Researcher: The target is a DUF3658 domain-containing protein from Bradyrhizobium: MLSILDGIMFPMHSLLTVGGKMSPELVDQTILASCKPQFLKVIRIIGDVDRVMNGTKVDFIADRIKALVKAGRLEAAGNLNRWEASEIRLTGK

The starting antibody Fv is: VH: QVQLKQSGPGLVAPSQSLSITCTVSGFSFRLHDFSWVRQPPGKGLEWLGVIKVDGSTSYNSALKSRLTISKDNSKSQVFLKMNSLQSEDTARYYCASDNVTRLFVSYWGQGTSVTVSA VL: DVLMTQSPLSLPVSLGDQASISCRSSQSLLDSDGNNLLEWYLQKPGQSPKLLIYKGSNRASGVPNRFSGSGSGTDFTLKISRVEAEDLGVYYCFQMRYGPYTFGGGTKLEIK

Predicted structure:
């Protein structure tokens, strides 16, 4: 269990998986918990989510990352349609 | 369970082209680099090339003019094409994958036996 | 291209013996992060190769602790502390530091 009081969200319990399928909300929470204020490679974040959520489809995770950028929760460097070569970070607040 | 299933012809005429497909199931295809490796009968392993997660490729220097590696993320397939085959290209051809987010796991296909004869 | 030289080509042993296999590269395989980008594979007769050691010294999942990898830079060694019948086959080293990636010539571990 990891707990840090610096504005980074952590799921205090590993995300619950039901039959290996994930709701968008659970995937979003896991993405945000894996991100930092510094830019990180998108593939690292997708790999982290994939490990926690028992192989949730990579394309779904990538789509949720795009949605989080559009919602202002994340910032992107590079073209997220080519996420293999892109980076993301938590939006500064 | 992870599977790399290979398909393609077993017998090829000289100067013809080889096409082998590696179909992948049981893991997150887009998180892997894929290599092709061959082994002539009774001889060692020879690396042919790699296609990386981002689609970039690198090839064996001696063979690069005859090799093309490509993939289709939507079908979870990796392809090897090799042109101008000669008898010395007779070998068992393998696809192999490495998860770029987990470096201690490597998966190999069963191999495709390819014979080049007149 | 990085040349990978293995020795010996053939290593006859008795069961229970220690075995030692050498791999030398023509260029350093140590990257800027301090990792040796060298792997060891075992190919048993009629099977696909299986990963034994990654990054020079780390055992892959499910590999018994009688296998150990050591060395750095250009000189690497695979040791088997007590050879068992299931260890027989051909061992290959493989470098992933510089494209094109290259295998060693192989070392056949066999019963004498």
């Amino acid at each position: 269990m990891l707990s840090i009081l610096d504005g980074i969200m952590f799921p205090m319990h590993s995300l619950l998986t039901v039959g290996g399928k994930m709701s968008p909300e659970l995937v979003d929470q896991t993405i945000l918990a894996s991100c930092k204020p510094q830019f990180l490679k998108v593939i690292r974040i997708i790999g982290d989510v994939d490990r926690v959520m028992n192989g949730t489809k990579v394309d779904f995770i990538a789509d949720r990352i795009k949605a989080l950028v559009k919602a202002g929760r994340l910032e992107a460097a590079g073209n997220l349609n080519r996420w293999e070569a892109s980076e993301i970070r938590l939006t500064g607040k | 369970q992870v599977q790399l299933k290979q398909s393609g012809p077993g017998l090829v005429a000289p100067s013809q082209s080889l096409s082998i497909t590696c179909t992948v199931s049981g893991f997150s295809f887009r998180l892997h680099d894929f290599s092709w490796v061959r082994q002539p009968p009774g001889k060692g392993l020879e690396w042919l090339g790699v296609i990386k997660v981002d689609g970039s490729t690198s090839y064996n220097s001696a063979l690069k003019s005859r090799l093309t590696i490509s993939k289709d993320n939507s079908k979870s397939q990796v392809f090897l094409k090799m042109n101008s085959l000669q008898s010395e290209d007779t070998a068992r051809y393998y696809c192999a994958s490495d998860n770029v987010t987990r470096l201690f796991v490597s998966y190999w296909g069963q191999g495709t036996s390819v014979t080049v004869s007149a | 291209d990085v040349l990978m030289t293995q020795s010996p080509l053939s290593l006859p042993v008795s069961l229970g013996d220690q075995a030692s296999i050498s791999c030398r590269s023509s260029q350093s395989l140590l990257d800027s992060d301090g990792n040796n980008l060298l792997e060891w594979y075992l190919q048993k007769p009629g099977q696909s190769p299986k990963l034994l050691i990654y990054k020079g010294s780390n055992r892959a999942s499910g590999v018994p602790n009688r296998f150990s990898g050591s060395g750095s830079g250009t000189d690497f060694t695979l040791k088997i502390s007590r050879v068992e019948a299931e260890d027989l086959g051909v061992y290959y080293c493989f470098q992933m530091r510089y494209g094109p990636y290259t295998f060693g010539g192989g070392t056949k571990l066999e019963i004498k």

Modeller: All structures and binding effects here are computed estimates, with no experimental test behind them.

Researcher: Number each chain sequentially, with H: for heavy, L: for light and no prefix for the target. In which direction do H:V53R, H:T101N and H:R102F push binding?

Modeller: Downward, by prediction, so the starting design remains the template, our running best. In it, H:V53 lies against I43 and E84, while H:T101 touches I43 and G47 and makes a backbone hydrogen bond to R51. Replacing H:R102 removes a positive charge near R51, but any relief may be outweighed by more polar groups around I43. The variant cannot be placed reliably.

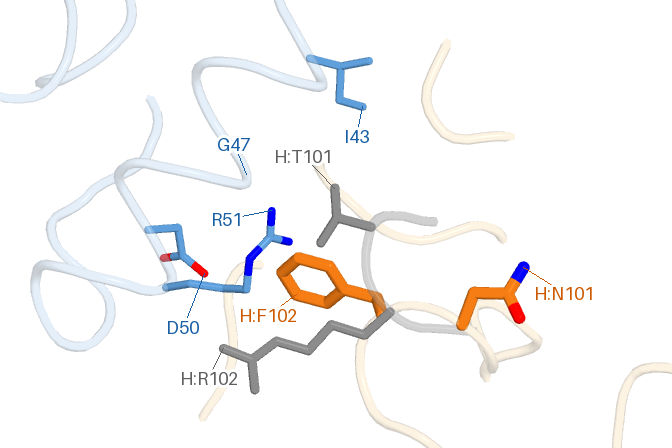
H:R102F and H:T101N are overlaid on the template's pose near I43, G47, D50 and R51, with old side chains gray, new ones orange and target residues blue. These views use one predicted model apiece and draw its polar contacts as dashes; a bond that most other predictions lack is treated as absent in the text.

Researcher: What happens to binding if we go with H:L31Q, H:V53Y and H:R102W?

Modeller: Predicted binding gets weaker. H:L31, in CDR-H1, rests against I43, D50 and V58. Glutamine may suit that partly hydrophobic patch poorly, and two aromatic side chains add bulk elsewhere, but without a dependable pose the cause stays open.

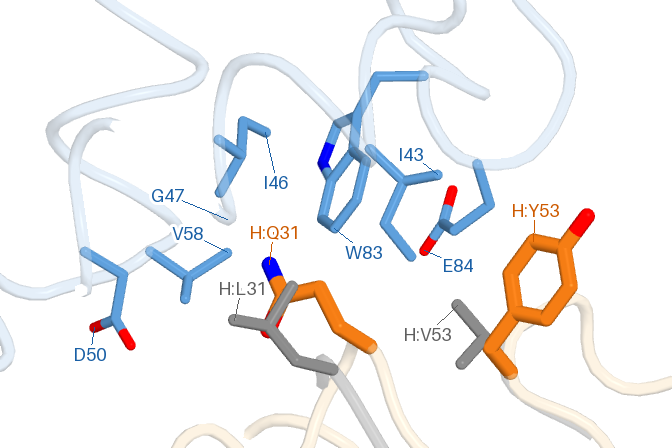
H:L31Q and H:V53Y are overlaid on the template's pose near I43, D50, V58 and E84.

Researcher: If we make H:R30Q, H:V53F and H:D98K, do we lose affinity?

Modeller: No, we gain a great deal of predicted affinity, and this becomes the template. H:R30 forms salt bridges with D59 and E84 and touches W83; glutamine instead hydrogen-bonds to D59 and meets V58. In CDR-H2, H:F53 keeps valine's contacts with I43 and E84 and also reaches W83, plausibly covering that surface more fully. H:L31 shifts from I43 to I46, and H:T101 lets go of G47 and R51. Neither residue at H:98 has a lasting target contact, and the credit cannot be divided among the three.

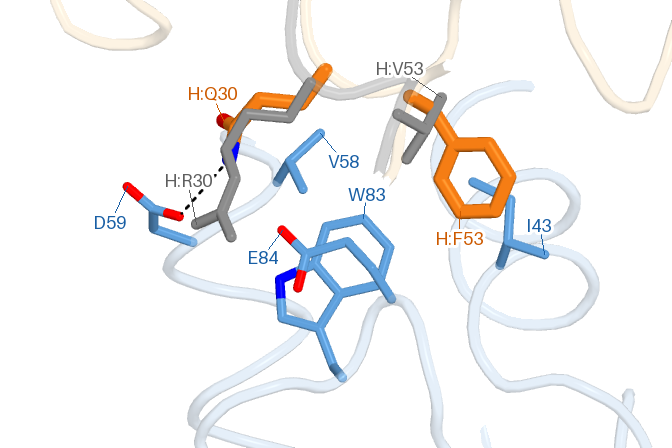
H:R30Q and H:V53F are shown with I43, V58, D59, W83 and E84.

Researcher: Would H:Q30E, H:D54R and H:V100Y tighten or loosen the grip on the target?

Modeller: Loosen it greatly, in the prediction. Glutamate would put a negative charge where H:Q30 bonds to acidic D59. Arginine looks a natural partner for E84, which H:D54 touches, while tyrosine adds bulk where H:V100 only grazes I43. Repulsion from D59 is plausible, though the new contacts are unresolved.

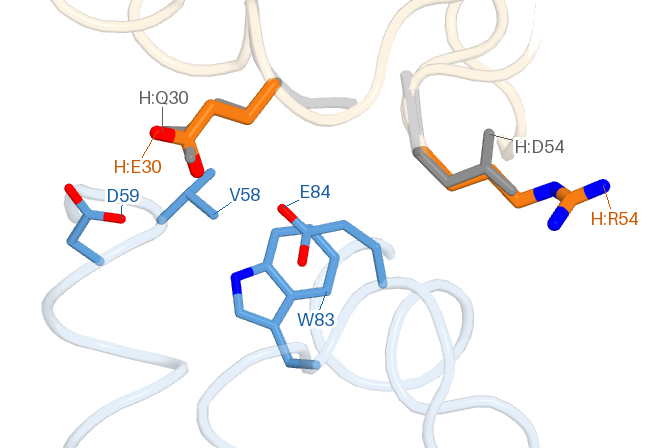
H:D54R and H:Q30E are overlaid on the template's pose near V58, D59, W83 and E84.

Researcher: What is the expected binding outcome of H:Q30L and H:F53L relative to the template?

Modeller: Likely much impaired. Leucine cannot make the side-chain hydrogen bond from H:Q30 to D59, and it offers I43, W83 and E84 less surface than the H:F53 ring. Either loss could matter; no trustworthy pose emerges.

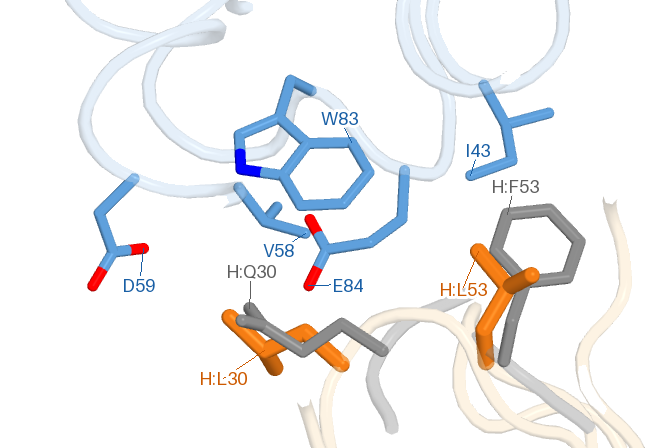
H:F53L and H:Q30L are shown with I43, V58, D59, W83 and E84.

Researcher: Which way do H:S28G, H:L31F and H:F53V push binding?

Modeller: Sharply downward, as modelled. Glycine removes the H:S28 hydroxyl that bonds to D50, and valine falls short of W83 in the starting design. Phenylalanine might also crowd the place H:L31 occupies among I46, D50 and V58. These are inferences, since the variant's placement is uncertain.

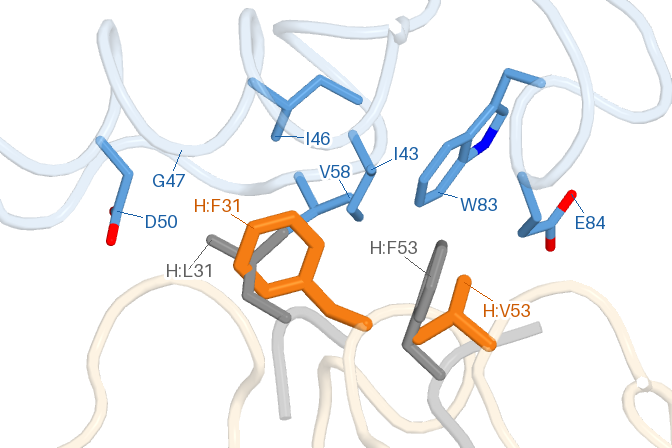
H:L31F and H:F53V are shown with I43, I46, D50, V58 and W83.

Researcher: What happens with H:Q30F, H:F53R and H:T101E?

Modeller: Binding is predicted to get far weaker, with no clear pose. Phenylalanine cannot replace the hydrogen bond from H:Q30 to D59. Both H:F53 and H:T101 touch I43, so their replacements would bring charges to a hydrophobic side chain, where shedding water is probably costly.

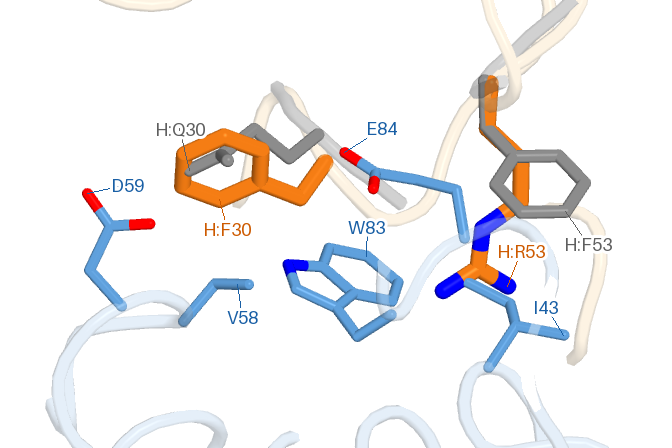
H:Q30F and H:F53R are overlaid on the template's pose near I43, D59 and W83.

Researcher: If we make H:S28G and H:V100T, do we lose affinity?

Modeller: Yes, computed affinity falls steeply. H:G28 loses the hydrogen bond to D50 and merely brushes V58, while H:T100 grazes I43 as valine does. The neighbours rearrange too: H:F53 leaves W83, H:T101 moves from I43 to G47, H:L31 gains I43 and H:F27 meets G55. The new contacts apparently fail to repay the lost ones.

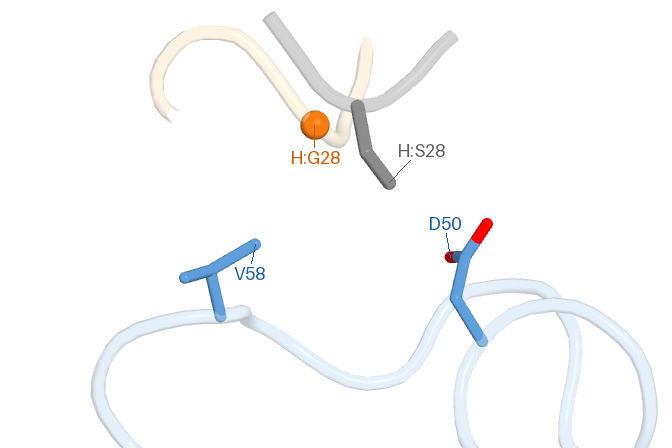
H:S28G is shown with D50 and V58.

Researcher: Would H:Q30D, H:F53L and H:R102Q tighten or loosen the grip?

Modeller: Loosen it considerably, by prediction. In this template, H:R102 of CDR-H3 forms a salt bridge with D50 and lies against R51; neutral glutamine cannot keep that bridge. Aspartate at H:30 may repel D59, and leucine removes the ring beside W83. No reliable pose separates these possibilities.

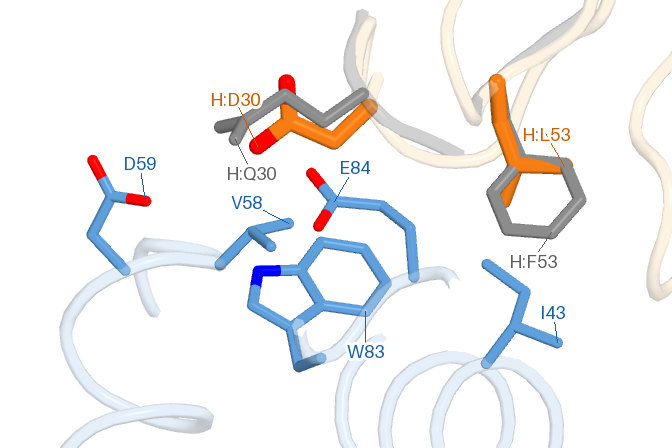
H:Q30D and H:F53L are overlaid on the template's pose near I43, D59 and W83.

Researcher: How should H:Q30R, H:F53V and L:S32D compare with the template?

Modeller: Expected binding is much impaired. The heavy-chain reversions restore their starting contacts: H:R30 bridges to D59 and E84 and touches W83, while H:V53 meets only I43 and E84. H:L31 returns from I46 to I43. Because H:K98 is still present, this round suggests that the H:Q30 and H:F53 pairing matters more than those salt bridges. L:S32D makes no stable target contact, but could still contribute.

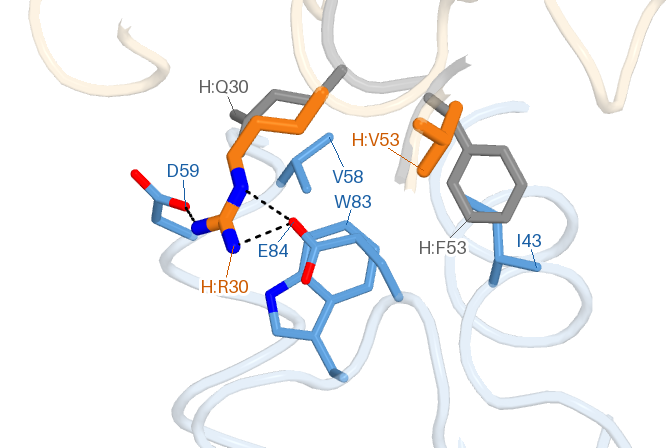
H:Q30R and H:F53V are shown with I43, V58, D59, W83 and E84.

Researcher: In which direction do H:L31S and H:R102I push binding?

Modeller: Far downward, in the prediction. Serine is probably too small and polar to replace leucine against I46, D50 and V58, and isoleucine has no charge to pair with D50. The new arrangement is unclear, but both mutations alter partners of that aspartate.

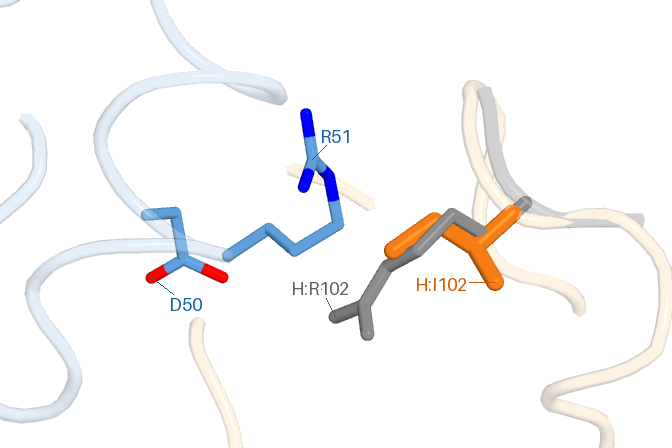
H:R102I is overlaid on the template's pose near D50 and R51.

Researcher: What happens if we go with H:L31Q, H:F53I and H:D54G?

Modeller: Modelled binding gets much weaker, and the pose is uncertain. Glutamine brings polarity toward I46 and V58, isoleucine lacks the ring that reaches W83, and glycine removes the side chain touching E84. Poorer packing across both loops is a reasonable guess.

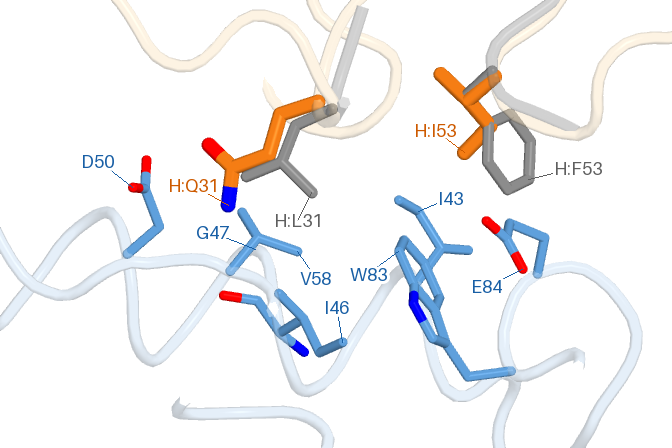
H:L31Q and H:F53I are overlaid on the template's pose near I43, I46, V58 and W83.

Researcher: Do we lose affinity with H:L31R, H:D54E and H:R102G?

Modeller: Yes, predicted affinity falls a long way. Arginine at H:31 could in principle pair with D50, but would sit beside hydrophobic I46 and V58. Glutamate keeps a negative charge near E84, and glycine removes the H:R102 salt bridge. There is no dependable pose to show a replacement bridge.

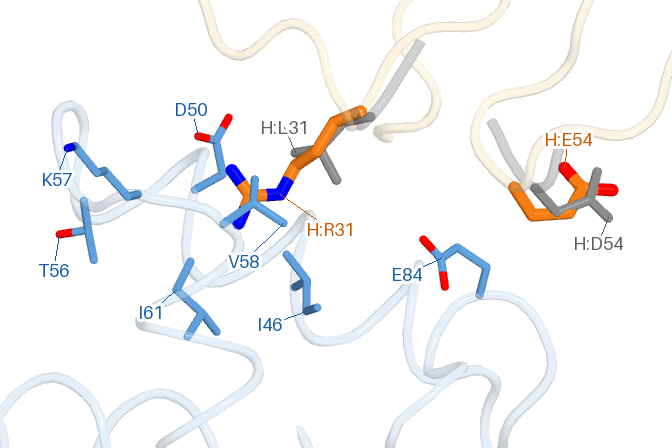
H:L31R and H:D54E are overlaid on the template's pose near I46, D50, V58 and E84.

Researcher: Would H:S28L, H:D54K and H:R102D tighten or loosen the grip?

Modeller: Loosen it severely, as computed. D50 loses its hydrogen-bond partner at H:28 and would face an acid in place of H:R102. Lysine might complement E84, but any benefit seems overwhelmed. The variant's own contacts cannot be assigned.

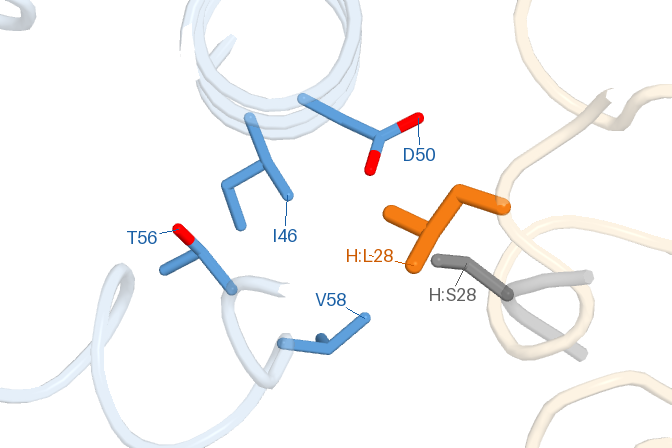
H:S28L is shown with I46, D50, T56 and V58.

Researcher: What is the expected outcome of H:S28N, L:D33K and L:N58E?

Modeller: Predicted binding improves, and all three enter the template. H:N28 keeps the hydrogen bond to D50, adds one to the backbone of T56 and rests against V58, although H:Q30 loses its bond to D59. The longer amide seems able to link the target's helix and loop. Neither light-chain position holds a target contact before or after, so asparagine is the most visible explanation, though it is not isolated.

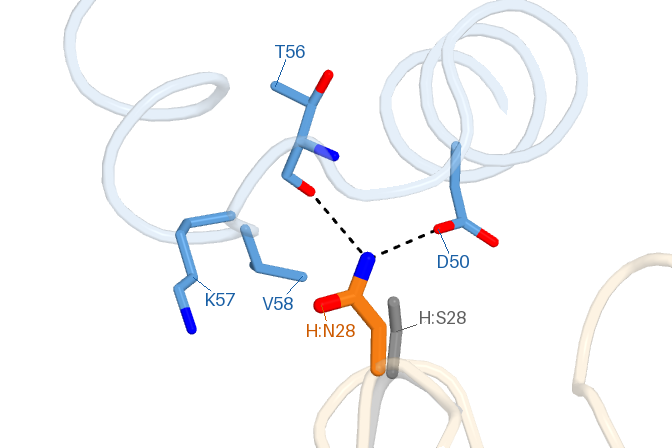
H:S28N is shown with D50, T56, K57 and V58.

Researcher: Which way do H:N28T and H:D54T push binding?

Modeller: Downward, by prediction. H:T28 still bonds to D50 and lies against it, but no longer reaches T56 or V58. H:T54 touches E84 as aspartate does, and H:L31 loses I46. This fits the idea that asparagine's extra reach is useful, though H:D54T may share the cost.

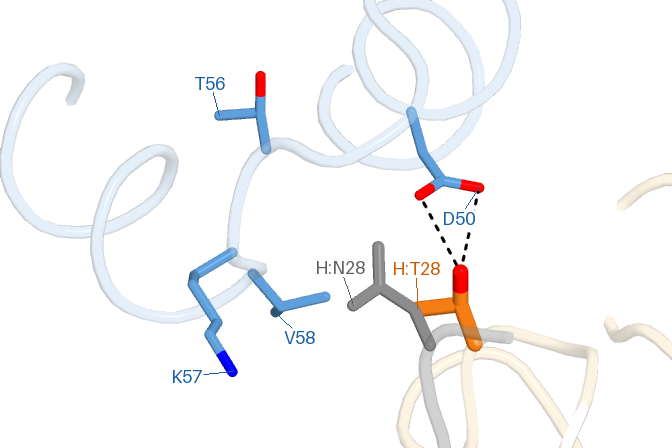
H:N28T is shown with D50, T56, K57 and V58.

Researcher: What happens with H:N28F, H:F53Y and H:V100M?

Modeller: Expected binding gets far weaker. Phenylalanine cannot make asparagine's hydrogen bonds to D50 and T56. Tyrosine adds a hydroxyl to the ring beside I43, W83 and E84, and methionine lengthens a side chain already against I43. Crowding is possible, but the variant has no settled pose.

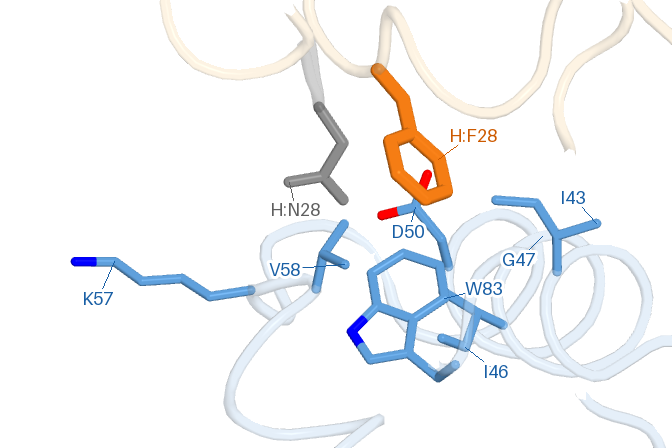
H:N28F is shown with I46, D50, K57 and V58.

Researcher: If we make H:L31I and H:H32Y, do we lose affinity?

Modeller: No, we gain predicted affinity, and both are kept. Where leucine touches I46, D50 and V58, H:I31 touches I43 and D50, and H:Q30 recovers its hydrogen bond to D59. Neither residue at H:32 steadily contacts the target. Isoleucine's branching or an indirect effect of tyrosine may seat CDR-H1 better; the contacts do not say which.

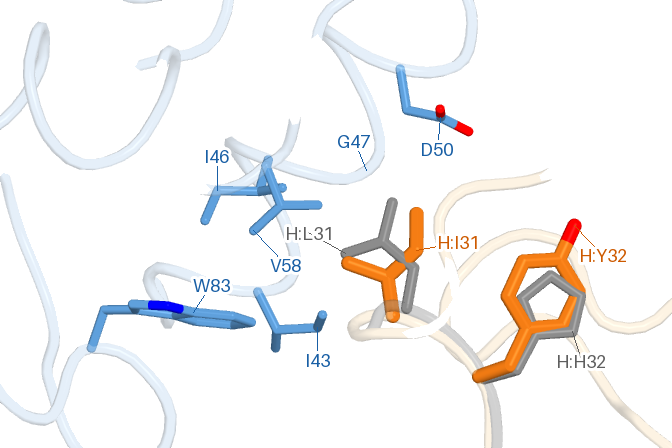
H:L31I and H:H32Y are shown with I43, I46, D50 and V58.

Researcher: Which design is best overall?

Modeller: This last template, predicted to bind far better than the start. It carries H:S28N, H:R30Q, H:L31I, H:H32Y, H:V53F, H:D98K, L:D33K and L:N58E.

Its sequence is: VH: QVQLKQSGPGLVAPSQSLSITCTVSGFNFQIYDFSWVRQPPGKGLEWLGVIKFDGSTSYNSALKSRLTISKDNSKSQVFLKMNSLQSEDTARYYCASKNVTRLFVSYWGQGTSVTVSA VL: DVLMTQSPLSLPVSLGDQASISCRSSQSLLDSKGNNLLEWYLQKPGQSPKLLIYKGSERASGVPNRFSGSGSGTDFTLKISRVEAEDLGVYYCFQMRYGPYTFGGGTKLEIK

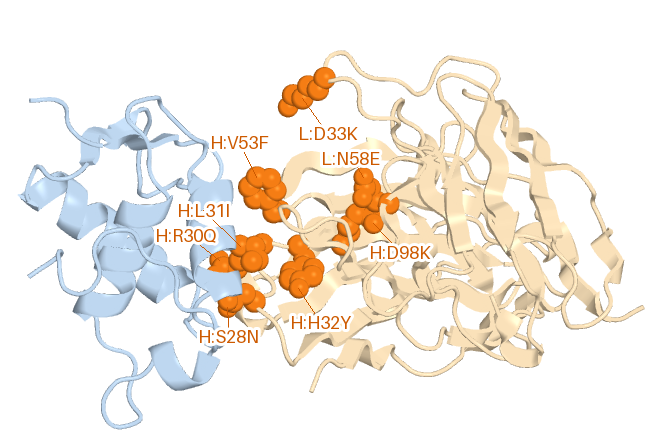
The whole final complex is shown with the target pale blue, the binder pale orange and side chains that differ from the start as orange spheres.

Researcher: What does this target want from a binder?

Modeller: The predictions favor heavy-chain loops that cover I43 with mostly hydrophobic side chains and offer polar partners to the nearby acids. That means a branched aliphatic residue such as H:I31, with H:V100 and H:T101 alongside, and phenylalanine at H:53 spanning I43, W83 and E84, the last also touched by H:D54. They favor neutral amides at H:28, for D50 and the T56 backbone, and at H:30, for D59, with H:R102 bridging to D50.

They disfavor acids facing D50 or D59, polar or charged residues at H:31, smaller or charged ones at H:53, and side chains unable to hydrogen-bond at H:28 or H:30. Every round changes several residues, so each preference is inferred from combinations.